# Designing an antibody Fv against shikimate kinase

The target is shikimate kinase from Actinomycetota, an enzyme that phosphorylates shikimate on the route to aromatic amino acids. Its site spans helices and loops that mix hydrophobic and charged side chains.

Target sequence: MAPRVILIGPMGSGKTTIGQLVASNLGIAFRDTDHVIEERAGKSVSDIFLEDGEDEFRILEKKVLRDELLSDDTVLALGGGAPISVDAQSALRAIASPVIYLDISLATVAPRIGFNRDRPLLLHNPRGQWQTLMEARRPIYESIADSVIDVNEKSESEIVSLVLEVLK

Starting Fv: VH: QVQLVQSGAEVKKPGSSVKVSCKASGGTLNNTIVNWVRQAPGQGLEWMGGINHNKGTTNYAQKFQGRVTITADKSTSTAYMELSSLRSEDTAVYYCARAPIGEFLSGFIMSVWGQGTTVTVSS VL: QSVLTQPPSASGTPGQRVTISCSGSSSNIGRSGVNWYQQLPGTAPKLLIYDDDERLSGVPDRFSGSKSGTSASLAISGLQSEDEADYYCAAVDVSLKEYVFGGGIKLTVL

Co-folded model of the target and the binder:
Amino acid sequence: MAPRVILIGPMGSGKTTIGQLVASNLGIAFRDTDHVIEERAGKSVSDIFLEDGEDEFRILEKKVLRDELLSDDTVLALGGGAPISVDAQSALRAIASPVIYLDISLATVAPRIGFNRDRPLLLHNPRGQWQTLMEARRPIYESIADSVIDVNEKSESEIVSLVLEVLK
Amino acid sequence: QVQLVQSGAEVKKPGSSVKVSCKASGGTLNNTIVNWVRQAPGQGLEWMGGINHNKGTTNYAQKFQGRVTITADKSTSTAYMELSSLRSEDTAVYYCARAPIGEFLSGFIMSVWGQGTTVTVSS
Amino acid sequence: QSVLTQPPSASGTPGQRVTISCSGSSSNIGRSGVNWYQQLPGTAPKLLIYDDDERLSGVPDRFSGSKSGTSASLAISGLQSEDEADYYCAAVDVSLKEYVFGGGIKLTVL
């Protein structure tokens, strides 16, 4: 039992939207590790961070990933941090399912996640935080991915077509 | 669950300094902003400043600039606030509060609060 | 002299709906998410609502937040005696580069 395809990449890369469209095109289920985490916790990812903290979120994320890699014939989108641990990397390298990295720039992602106009400038730098996370995570995404799709300046239908082409 | 435990009540003379500690238990302060908020008797909440616990960068409210120093010790998951040149109007309850930083958050949501530390400034 | 303005008090009877207001400016509420805190007597503040309208897990669904322009509101439906508390709105002010609280509103349940 394994997913038909696994989508990785940072927040805002379109994993959920593209994954849903690919799943619809293939006539199979779409699953998202962050959504499964929310189902198990009974609360949103934001609430998990606010109440329990990041360390507890990462423990649950690890368990959810292990279970979802056994899902039969799905399009599986991974949360941005799900593939990062050593154990997660090993599992994703070993799995037969295609792993596709949706590669997005800060310039493209910033409007999608509200970095442009609604971000306060106190102690927290959301753009800088995204860049720092991405710099640390990019080598890992590249090393575990079977294919990389540049999503910048492409329509959703173009990206879906590229994903489907990888699956041939 | 993460809890913030603050140091005990202090009685101080005018002109002295106070340093209040805020320690996380049942979790860490990793990837959080630790804020300090005070409340004078019968008054509202007043933000004093905060620290990015990991980076050590600080931001202080203008009212307290030059008198407040906020620091962090990552190895003990503890933040500190020191207020110098104390005056009677600095008599207040001082709270620490944790605001997680993450890919899912706006970055300024104080979700976990310490119990408060009463500081009394009197001659 | 709070940057965010709240009326000093409000009241209601059990079962009623009350609305608590918070007025700001384009440099705070108009650009930043509004958070709402409840403070029971003698206790630390407690987060209820974040990012204008997101209810923290465990907060009853009779609490709701909203924002219009530079004003925010906290509504409490089905008012209960345990809702008697001080309520603070808060936001980042990007011009001041500070976190700012409203002056607080004392809600009395009659």
């Amino acid at each position: 039992m394994a997913p038909r395809v696994i989508l990785i990449g940072p927040m805002g890369s379109g994993k959920t939207t593209i994954g849903q469209l690919v799943a619809s095109n293939l006539g199979i289920a779409f699953r998202d590790t962050d959504h499964v985490i929310e189902e198990r916790a009974g609360k949103s990812v934001s609430d998990i961070f606010l109440e329990d903290g990041e360390d507890e979120f990462r423990i649950l994320e690890k368990k959810v990933l292990r279970d979802e890699l056994l899902s039969d014939d799905t399009v599986l989108a991974l949360g941005g941090g799900a593939p990062i641990s050593v154990d997660a990397q090993s599992a994703l390298r070993a799995i037969a399912s295609p792993v596709i990295y949706l590669d997005i720039s800060l310039a493209t992602v910033a409007p999608r996640i509200g970095f442009n106009r609604d971000r306060p400038l106190l102690l927290h730098n959301p753009r800088g935080q995204w860049q720092t996370l991405m710099e640390a995570r990019r080598p890992i995404y590249e090393s575990i991915a079977d294919s990389v799709i540049d999503v910048n300046e492409k329509s959703e239908s173009e990206i879906v077509s590229l994903v489907l082409e990888v699956l041939k | 669950q993460v809890q913030l435990v603050q140091s005990g009540a202090e009685v101080k003379k005018p002109g002295s300094s106070v340093k209040v500690s805020c320690k996380a238990s049942g979790g860490t302060l990793n990837n959080t902003i630790v804020n300090w908020v005070r409340q004078a008797p019968g008054q509202g909440l007043e933000w004093m400043g905060g620290i990015n616990h990991n980076k050590g960068t600080t931001n202080y409210a203008q009212k307290f600039q030059g008198r407040v120093t906020i620091t962090a010790d990552k190895s003990t998951s503890t933040a500190y606030m020191e207020l110098s040149s104390l005056r009677s109007e600095d008599t207040a309850v001082y709270y620490c509060a944790r605001a997680p930083i993450g890919e899912f958050l706006s970055g300024f949501i104080m979700s976990v609060w310490g119990q408060g530390t009463t500081v009394t400034v009197s001659s | 002299q709070s940057v965010l303005t709240q009326p000093p008090s409000a009241s209601g009877t059990p079962g009623q709906r009350v609305t608590i207001s918070c007025s700001g400016s384009s440099s705070n509420i108009g650009r930043s998410g509004v958070n709402w805190y409840q403070q029971l007597p003698g206790t630390a503040p407690k987060l209820l609502i974040y990012d204008d309208d997101e209810r923290l897990s465990g907060v009853p669904d009779r609490f709701s937040g909203s924002k219009s322009g530079t004003s925010a509101s906290l509504a409490i439906s089905g008012l209960q005696s345990e809702d008697e508390a001080d309520y603070y709105c808060a936001a980042v002010d990007v011009s001041l580069k500070e976190y700012v609280f409203g002056g607080g509103i004392k809600l009395t349940v009659l």

All structures and binding effects described here are computed, and none has been measured. The prefixes H: and L: mark the binder's heavy and light chains, and unprefixed residues belong to the target. Numbering is sequential along each chain. Each round alters the reference, the best design up to that point.

1. Q: What does H:P100I/H:L105S do in CDR-H3? A: Predicted affinity decreases sharply, so the starting design remains the reference. Both original residues rest against F49 and L50, and H:L105 also meets S46. The variant cannot be placed reliably on the target. A looser loop or lost hydrophobic contact could be responsible, but the changes cannot be judged separately.

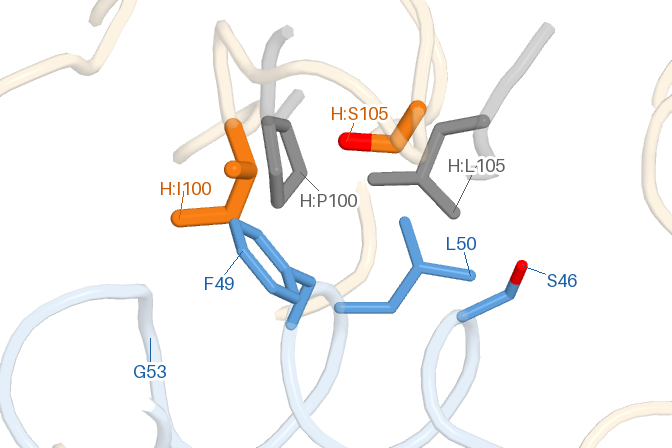
H:P100I/H:L105S near S46, F49 and L50, with old side chains in gray, new ones in orange and target residues in blue. The close-ups each come from a single predicted structure, whose polar contacts are dashed; the text goes by what most predictions agree on, which may be fewer bonds.

2. Q: What if H:F104M replaces a CDR-H3 ring with a flexible chain? A: Predicted binding is about the same, and the reference stays. Phenylalanine lies against V45 and F49, whereas methionine meets M11. One hydrophobic contact appears to stand in for another.

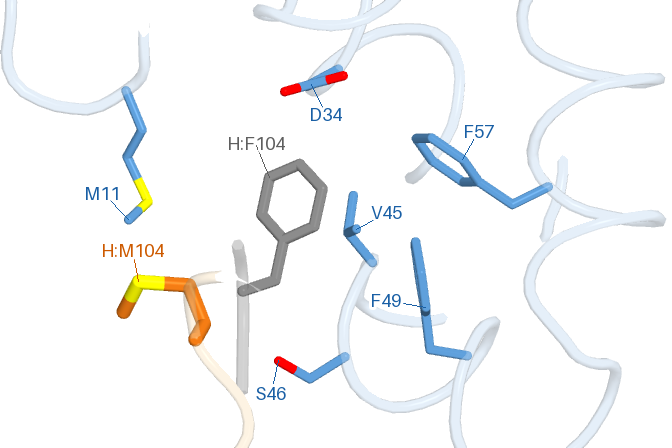
H:F104M with M11, V45 and F49.

3. Q: How does H:G50D/L:Y50R fare, adding charges to CDR-H2 and the light framework? A: It is predicted to weaken binding greatly and is dropped. H:G50 only grazes L123, but L:Y50 contacts S46, D47 and L50 and hydrogen-bonds to D47. No dependable pose emerges for the variant, so losing the tyrosine's contacts and crowding the glycine's space are only possible explanations.

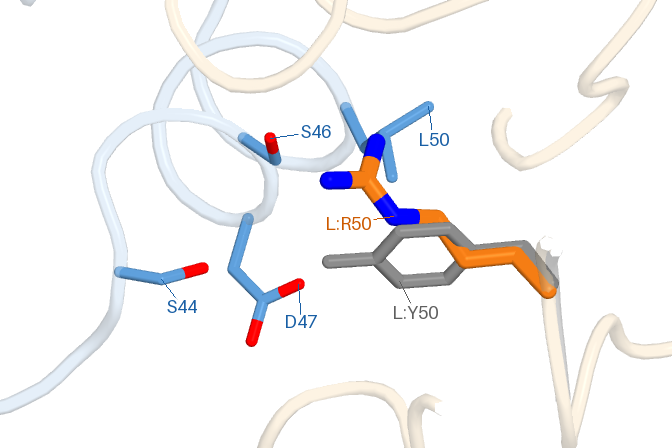
L:Y50R overlaid on the reference pose, beside S46, D47 and L50.

4. Q: What comes of adding aromatics to CDR-H2 and CDR-L1 with H:N59F/L:S32W? A: Predicted binding is weaker, and neither is kept. L:W32 reaches H124, where serine only brushed P120, and the H:S106 backbone gains a hydrogen bond to H124. However, H:F59 keeps L123 but loses L122, H:I33 leaves L123, and H:F108 leaves L122. The losses on these leucines may outweigh the gains.

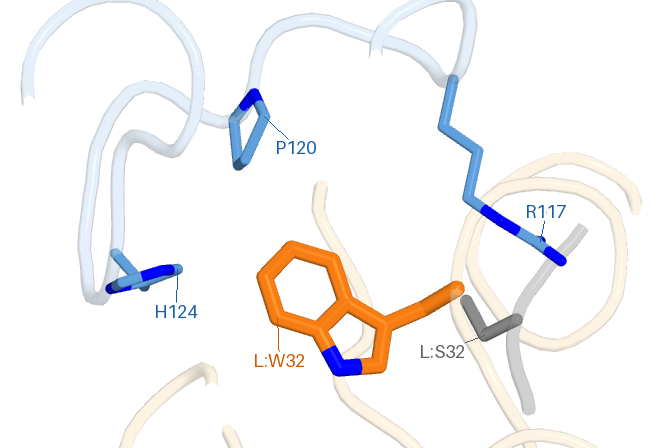
L:S32W with R117, P120 and H124.

5. Q: What does the added hydroxyl of H:F104Y do? A: Predicted affinity increases, making this the reference. Tyrosine retains V45 and F49, adds M11, D34 and F57, and hydrogen-bonds to D34, while its backbone bonds to S46. It seems to suit a hydrophobic pocket that also holds a carboxylate able to accept a hydrogen bond.

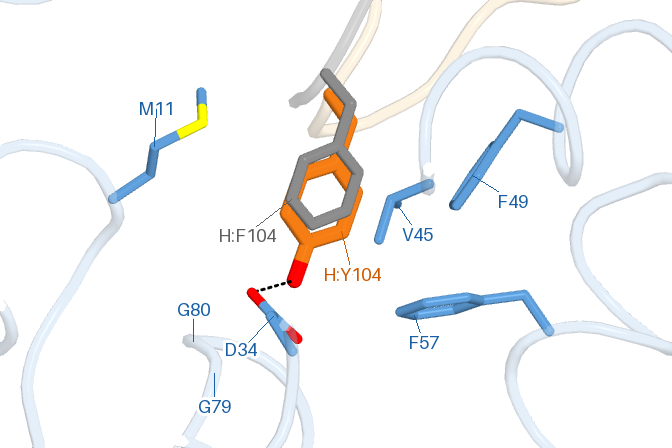
H:F104Y among M11, D34, V45, F49 and F57.

6. Q: How does L:S57R/L:E98S, in CDR-L2 and CDR-L3, compare? A: It is expected to reduce affinity and is set aside. Arginine keeps the K43 contact and the backbone bond to D47, and adds a hydrogen bond to the G42 backbone, but stops packing against D47. L:S98 gives up a faint touch on L122, which L:V92 also loses. The new bond apparently does not repay the lost packing.

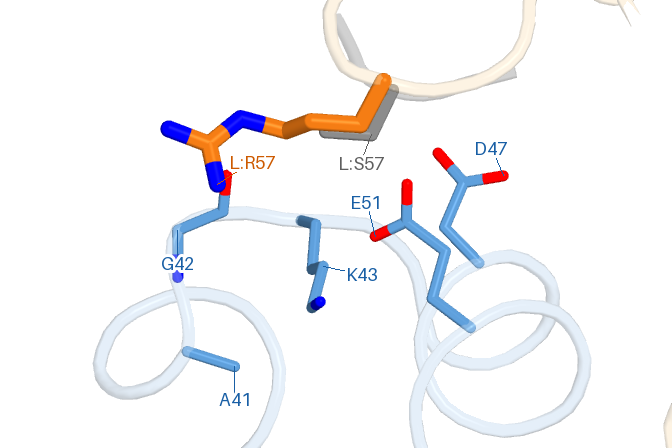
L:S57R beside G42, K43 and D47.

7. Q: What follows from enlarging CDR-H3 side chains with H:F108Y/H:I109Y/H:V112I? A: The variant is predicted to bind far more weakly, so the reference holds. Beforehand, H:F108 sits against L122 and H:I109 against L50, which H:V112 just grazes. Crowding is plausible, but the new pose is too uncertain to show a cause.

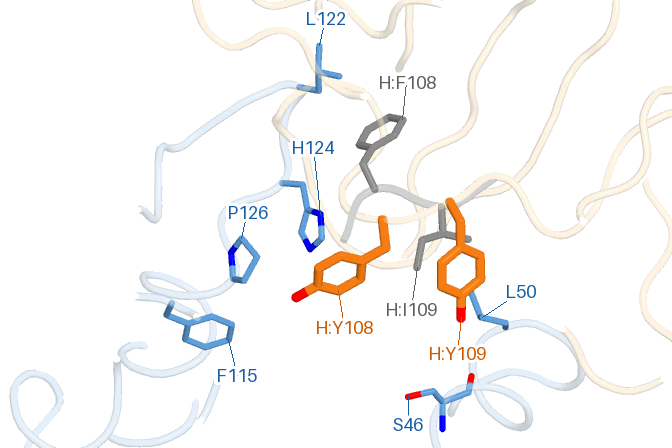
H:F108Y/H:I109Y overlaid on the reference pose, near L50, L122 and H124.

8. Q: What about H:Y104F/L:V94D, pairing the earlier phenylalanine with a CDR-L3 aspartate? A: Predicted affinity decreases, and the pair is rejected. L:D94 meets R119 and L121, where valine had no lasting contact, and H:F108 gains L123. Yet H:F104 loses contact with D34 and F57, along with the hydrogen bonds to D34 and S46. Round 5 points to the missing hydroxyl, though the aspartate may contribute.

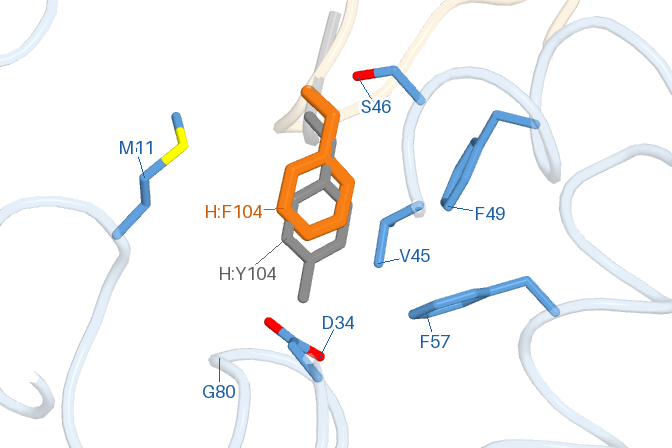
H:Y104F with M11, D34, V45 and F49.

9. Q: What happens when H:E103I makes an acidic CDR-H3 position hydrophobic? A: Predicted binding is much weaker, so glutamate stays. It forms salt bridges with R58 and R137 and touches L133, whereas isoleucine contacts M11, I113, Q129 and W130. New backbone hydrogen bonds appear at F49 and H124, but H:Y104 loses D34 and H:W47 loses L122. Hydrophobic contact seems a poor substitute for pairing with the arginines.

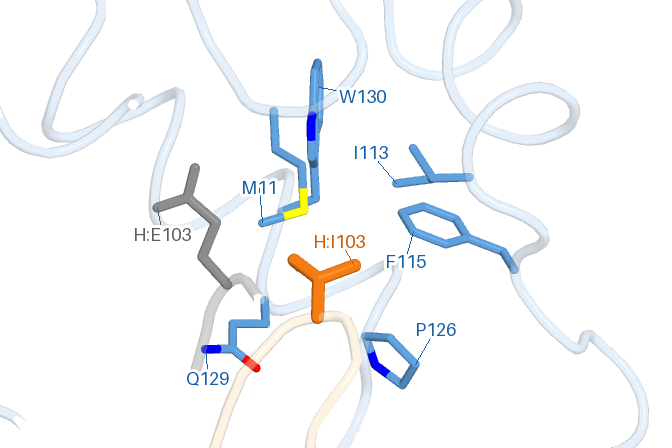
H:E103I near M11, I113, Q129 and W130, with the old binder overlaid on the new pose.

10. Q: How does H:G102S/L:G33Y fare, replacing glycines in CDR-H3 and CDR-L1? A: It is predicted to strengthen binding and becomes the reference. H:S102 settles against F49, which glycine only skimmed, while L:Y33 makes a new, faint contact with R117. H:R98 gains a hydrogen bond to the F49 backbone and H:I101 reaches Q129, although H:L105 leaves F49. CDR-H3 may be better seated, but either change could be responsible.

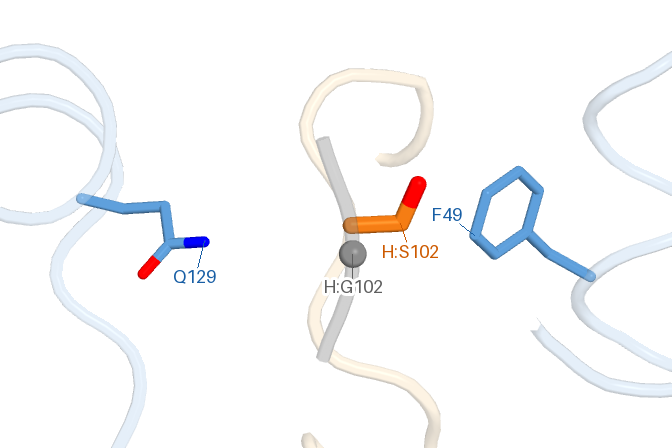
H:G102S with F49 and Q129.

11. Q: What does the larger ring of H:Y104W do? A: Predicted affinity decreases steeply, and tyrosine is retained. Tryptophan still contacts M11, V45, F49 and F57 but lacks the hydrogen bonds to D34 and S46. Despite added packing elsewhere on F49 and L122, H:E103 loses its R58 salt bridge and H:I101 leaves Q129. The bulkier ring probably disturbs the polar contacts around it.

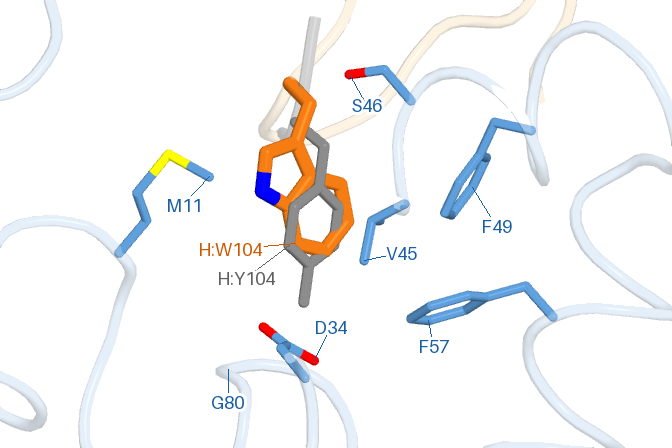
H:Y104W among M11, D34, S46, F49 and F57.

12. Q: What if H:R98M/H:E103M/L:R31W trades charges for hydrophobic groups? A: This is expected to reduce affinity greatly and is discarded. H:M98 loses arginine's hydrogen bonds to the F49 and L50 backbone, and H:M103 exchanges the salt bridges for contact with M11 and W130. In CDR-L1, L:W31 lies against D118 and P120, where arginine only brushed D118. The pose shifts, and H:Y104 loses its D34 packing and S46 bond, suggesting that the charged CDR-H3 residues help position the loop.

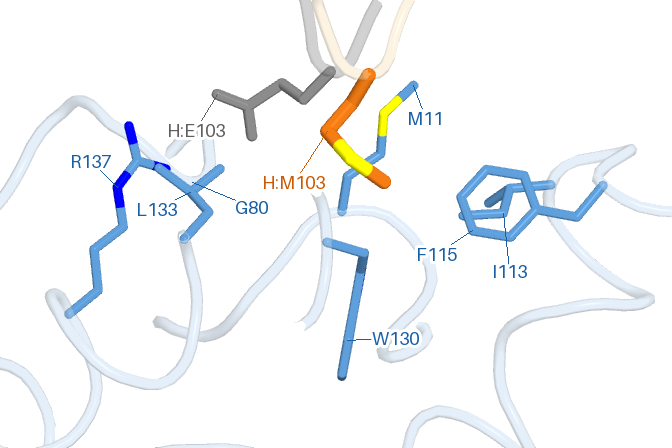
H:E103M near M11, W130, L133 and R137.

13. Q: How does H:I101S/L:R31N/L:V92W compare? A: Predicted binding is far weaker, leaving the reference in place. H:S101 barely reaches Q129, which isoleucine packed against, and L:N31 remains peripheral. L:W92 gains P120 where valine had no stable contact. Meanwhile, the hydrogen bonds from H:N31 to E54 and from H:R98 to F49 disappear, as does H:Y104's packing on D34. These heavy-chain losses may explain the result, though no single change is isolated.

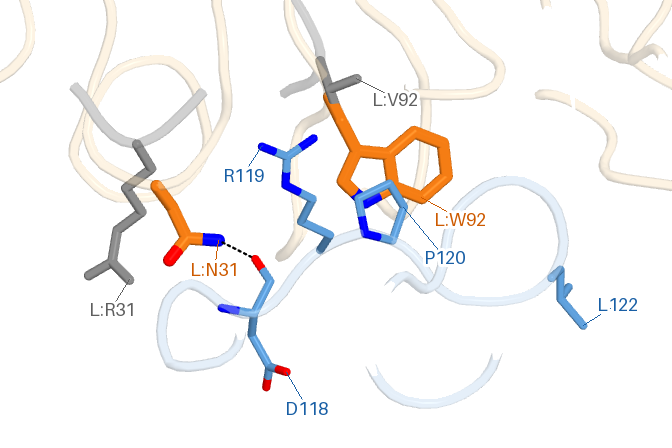
L:R31N/L:V92W with D118, R119, P120 and L122.

14. Q: What comes of H:S106K/H:F108W/L:S32N in CDR-H3 and CDR-L1? A: The variant is predicted to bind more tightly and becomes the reference. The old residues touch the target faintly at most. Now H:W108 lies against L123 and H124, L:N32 hydrogen-bonds to N116, and H:K106 bonds to H124 through its backbone rather than its charged tip. Together they appear to hold this target loop more closely.

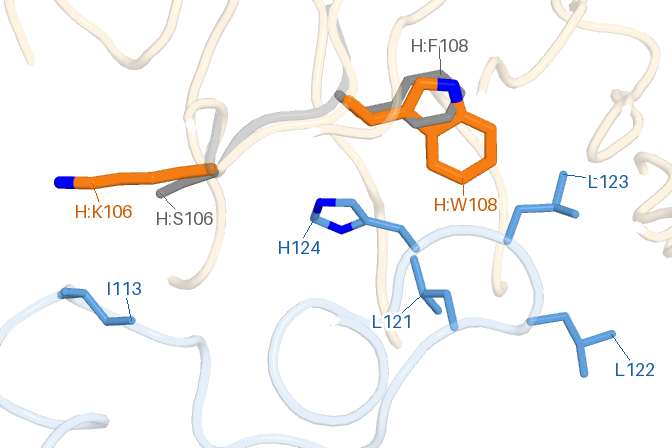
H:S106K/H:F108W beside L121, L123 and H124.

15. Q: What does H:E103I/H:I109Y do in this setting? A: Predicted affinity decreases markedly, and neither change is kept. H:Y109 contacts L50 as isoleucine did, while H:I103 trades the salt bridges for M11, F115 and W130. H:W108 also loses H124, L:K97 loses L121, and L:R31 loses a salt bridge to D118. Given round 9, removing the glutamate is the likely main cost.

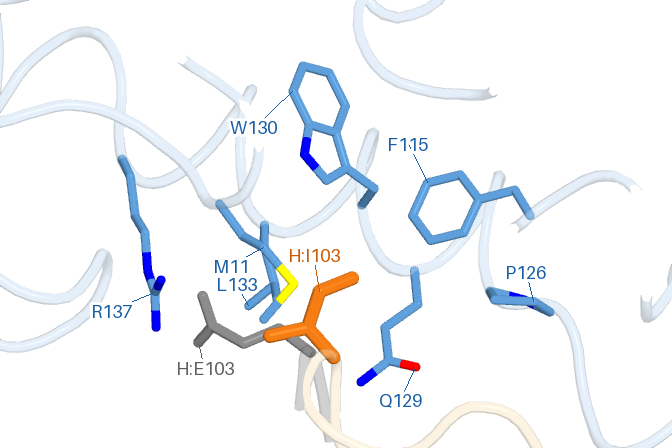
H:E103I with M11, F115, W130 and R137.

16. Q: How does H:Y104W fare in the current reference? A: It is predicted to weaken binding, so tyrosine stays. This time tryptophan preserves the D34 packing and the backbone bond to S46, but it loses F57 and the D34 hydrogen bond. L:R31 also loses its D118 salt bridge and sits near the like-charged R119. The D34 hydrogen bond is absent in both tryptophan variants, which supports a role for the hydroxyl.

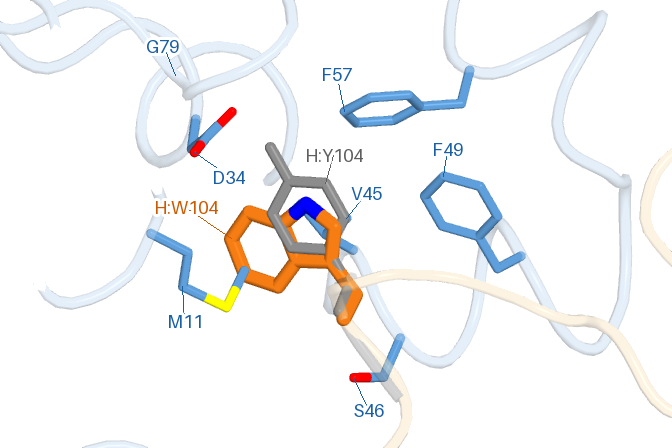
H:Y104W beside M11, D34, V45, F49 and F57.

The best design is the reference from round 14, carrying H:G102S/H:F104Y/H:S106K/H:F108W/L:S32N/L:G33Y. Its modelled interface is confident, and its predicted binding is much stronger than that of the starting Fv.

Final Fv: VH: QVQLVQSGAEVKKPGSSVKVSCKASGGTLNNTIVNWVRQAPGQGLEWMGGINHNKGTTNYAQKFQGRVTITADKSTSTAYMELSSLRSEDTAVYYCARAPISEYLKGWIMSVWGQGTTVTVSS VL: QSVLTQPPSASGTPGQRVTISCSGSSSNIGRNYVNWYQQLPGTAPKLLIYDDDERLSGVPDRFSGSKSGTSASLAISGLQSEDEADYYCAAVDVSLKEYVFGGGIKLTVL

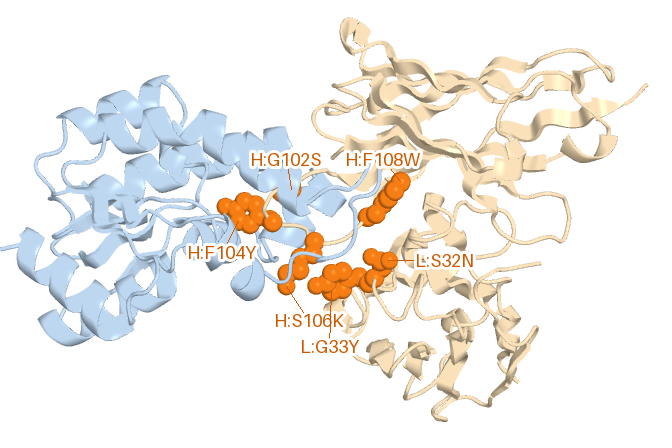
The final complex, with the target in pale blue, the binder in pale orange and side chains that differ from the start as orange spheres.

The predictions favor a binder centred on CDR-H3. The clearest preferences are the acidic H:E103, paired with R58 and R137, and H:Y104, whose ring fits among M11, V45, F49 and F57 while its hydroxyl bonds to D34.

Support for other positions comes from combined changes and modelled contacts. Around F49 and L50, the predictions favor hydrophobic H:P100, H:L105 and H:I109, a small H:S102, and hydrogen bonds from H:R98 to the target backbone and from L:Y50 to D47. Along the loop from N116 to H124, they favor aromatic H:W108 and polar L:N32, together with the backbone bond from H:K106.

They argue against hydrophobic replacements for H:E103, tryptophan in place of H:Y104, and combinations that gain peripheral contacts while giving up the central salt bridges and hydrogen bonds.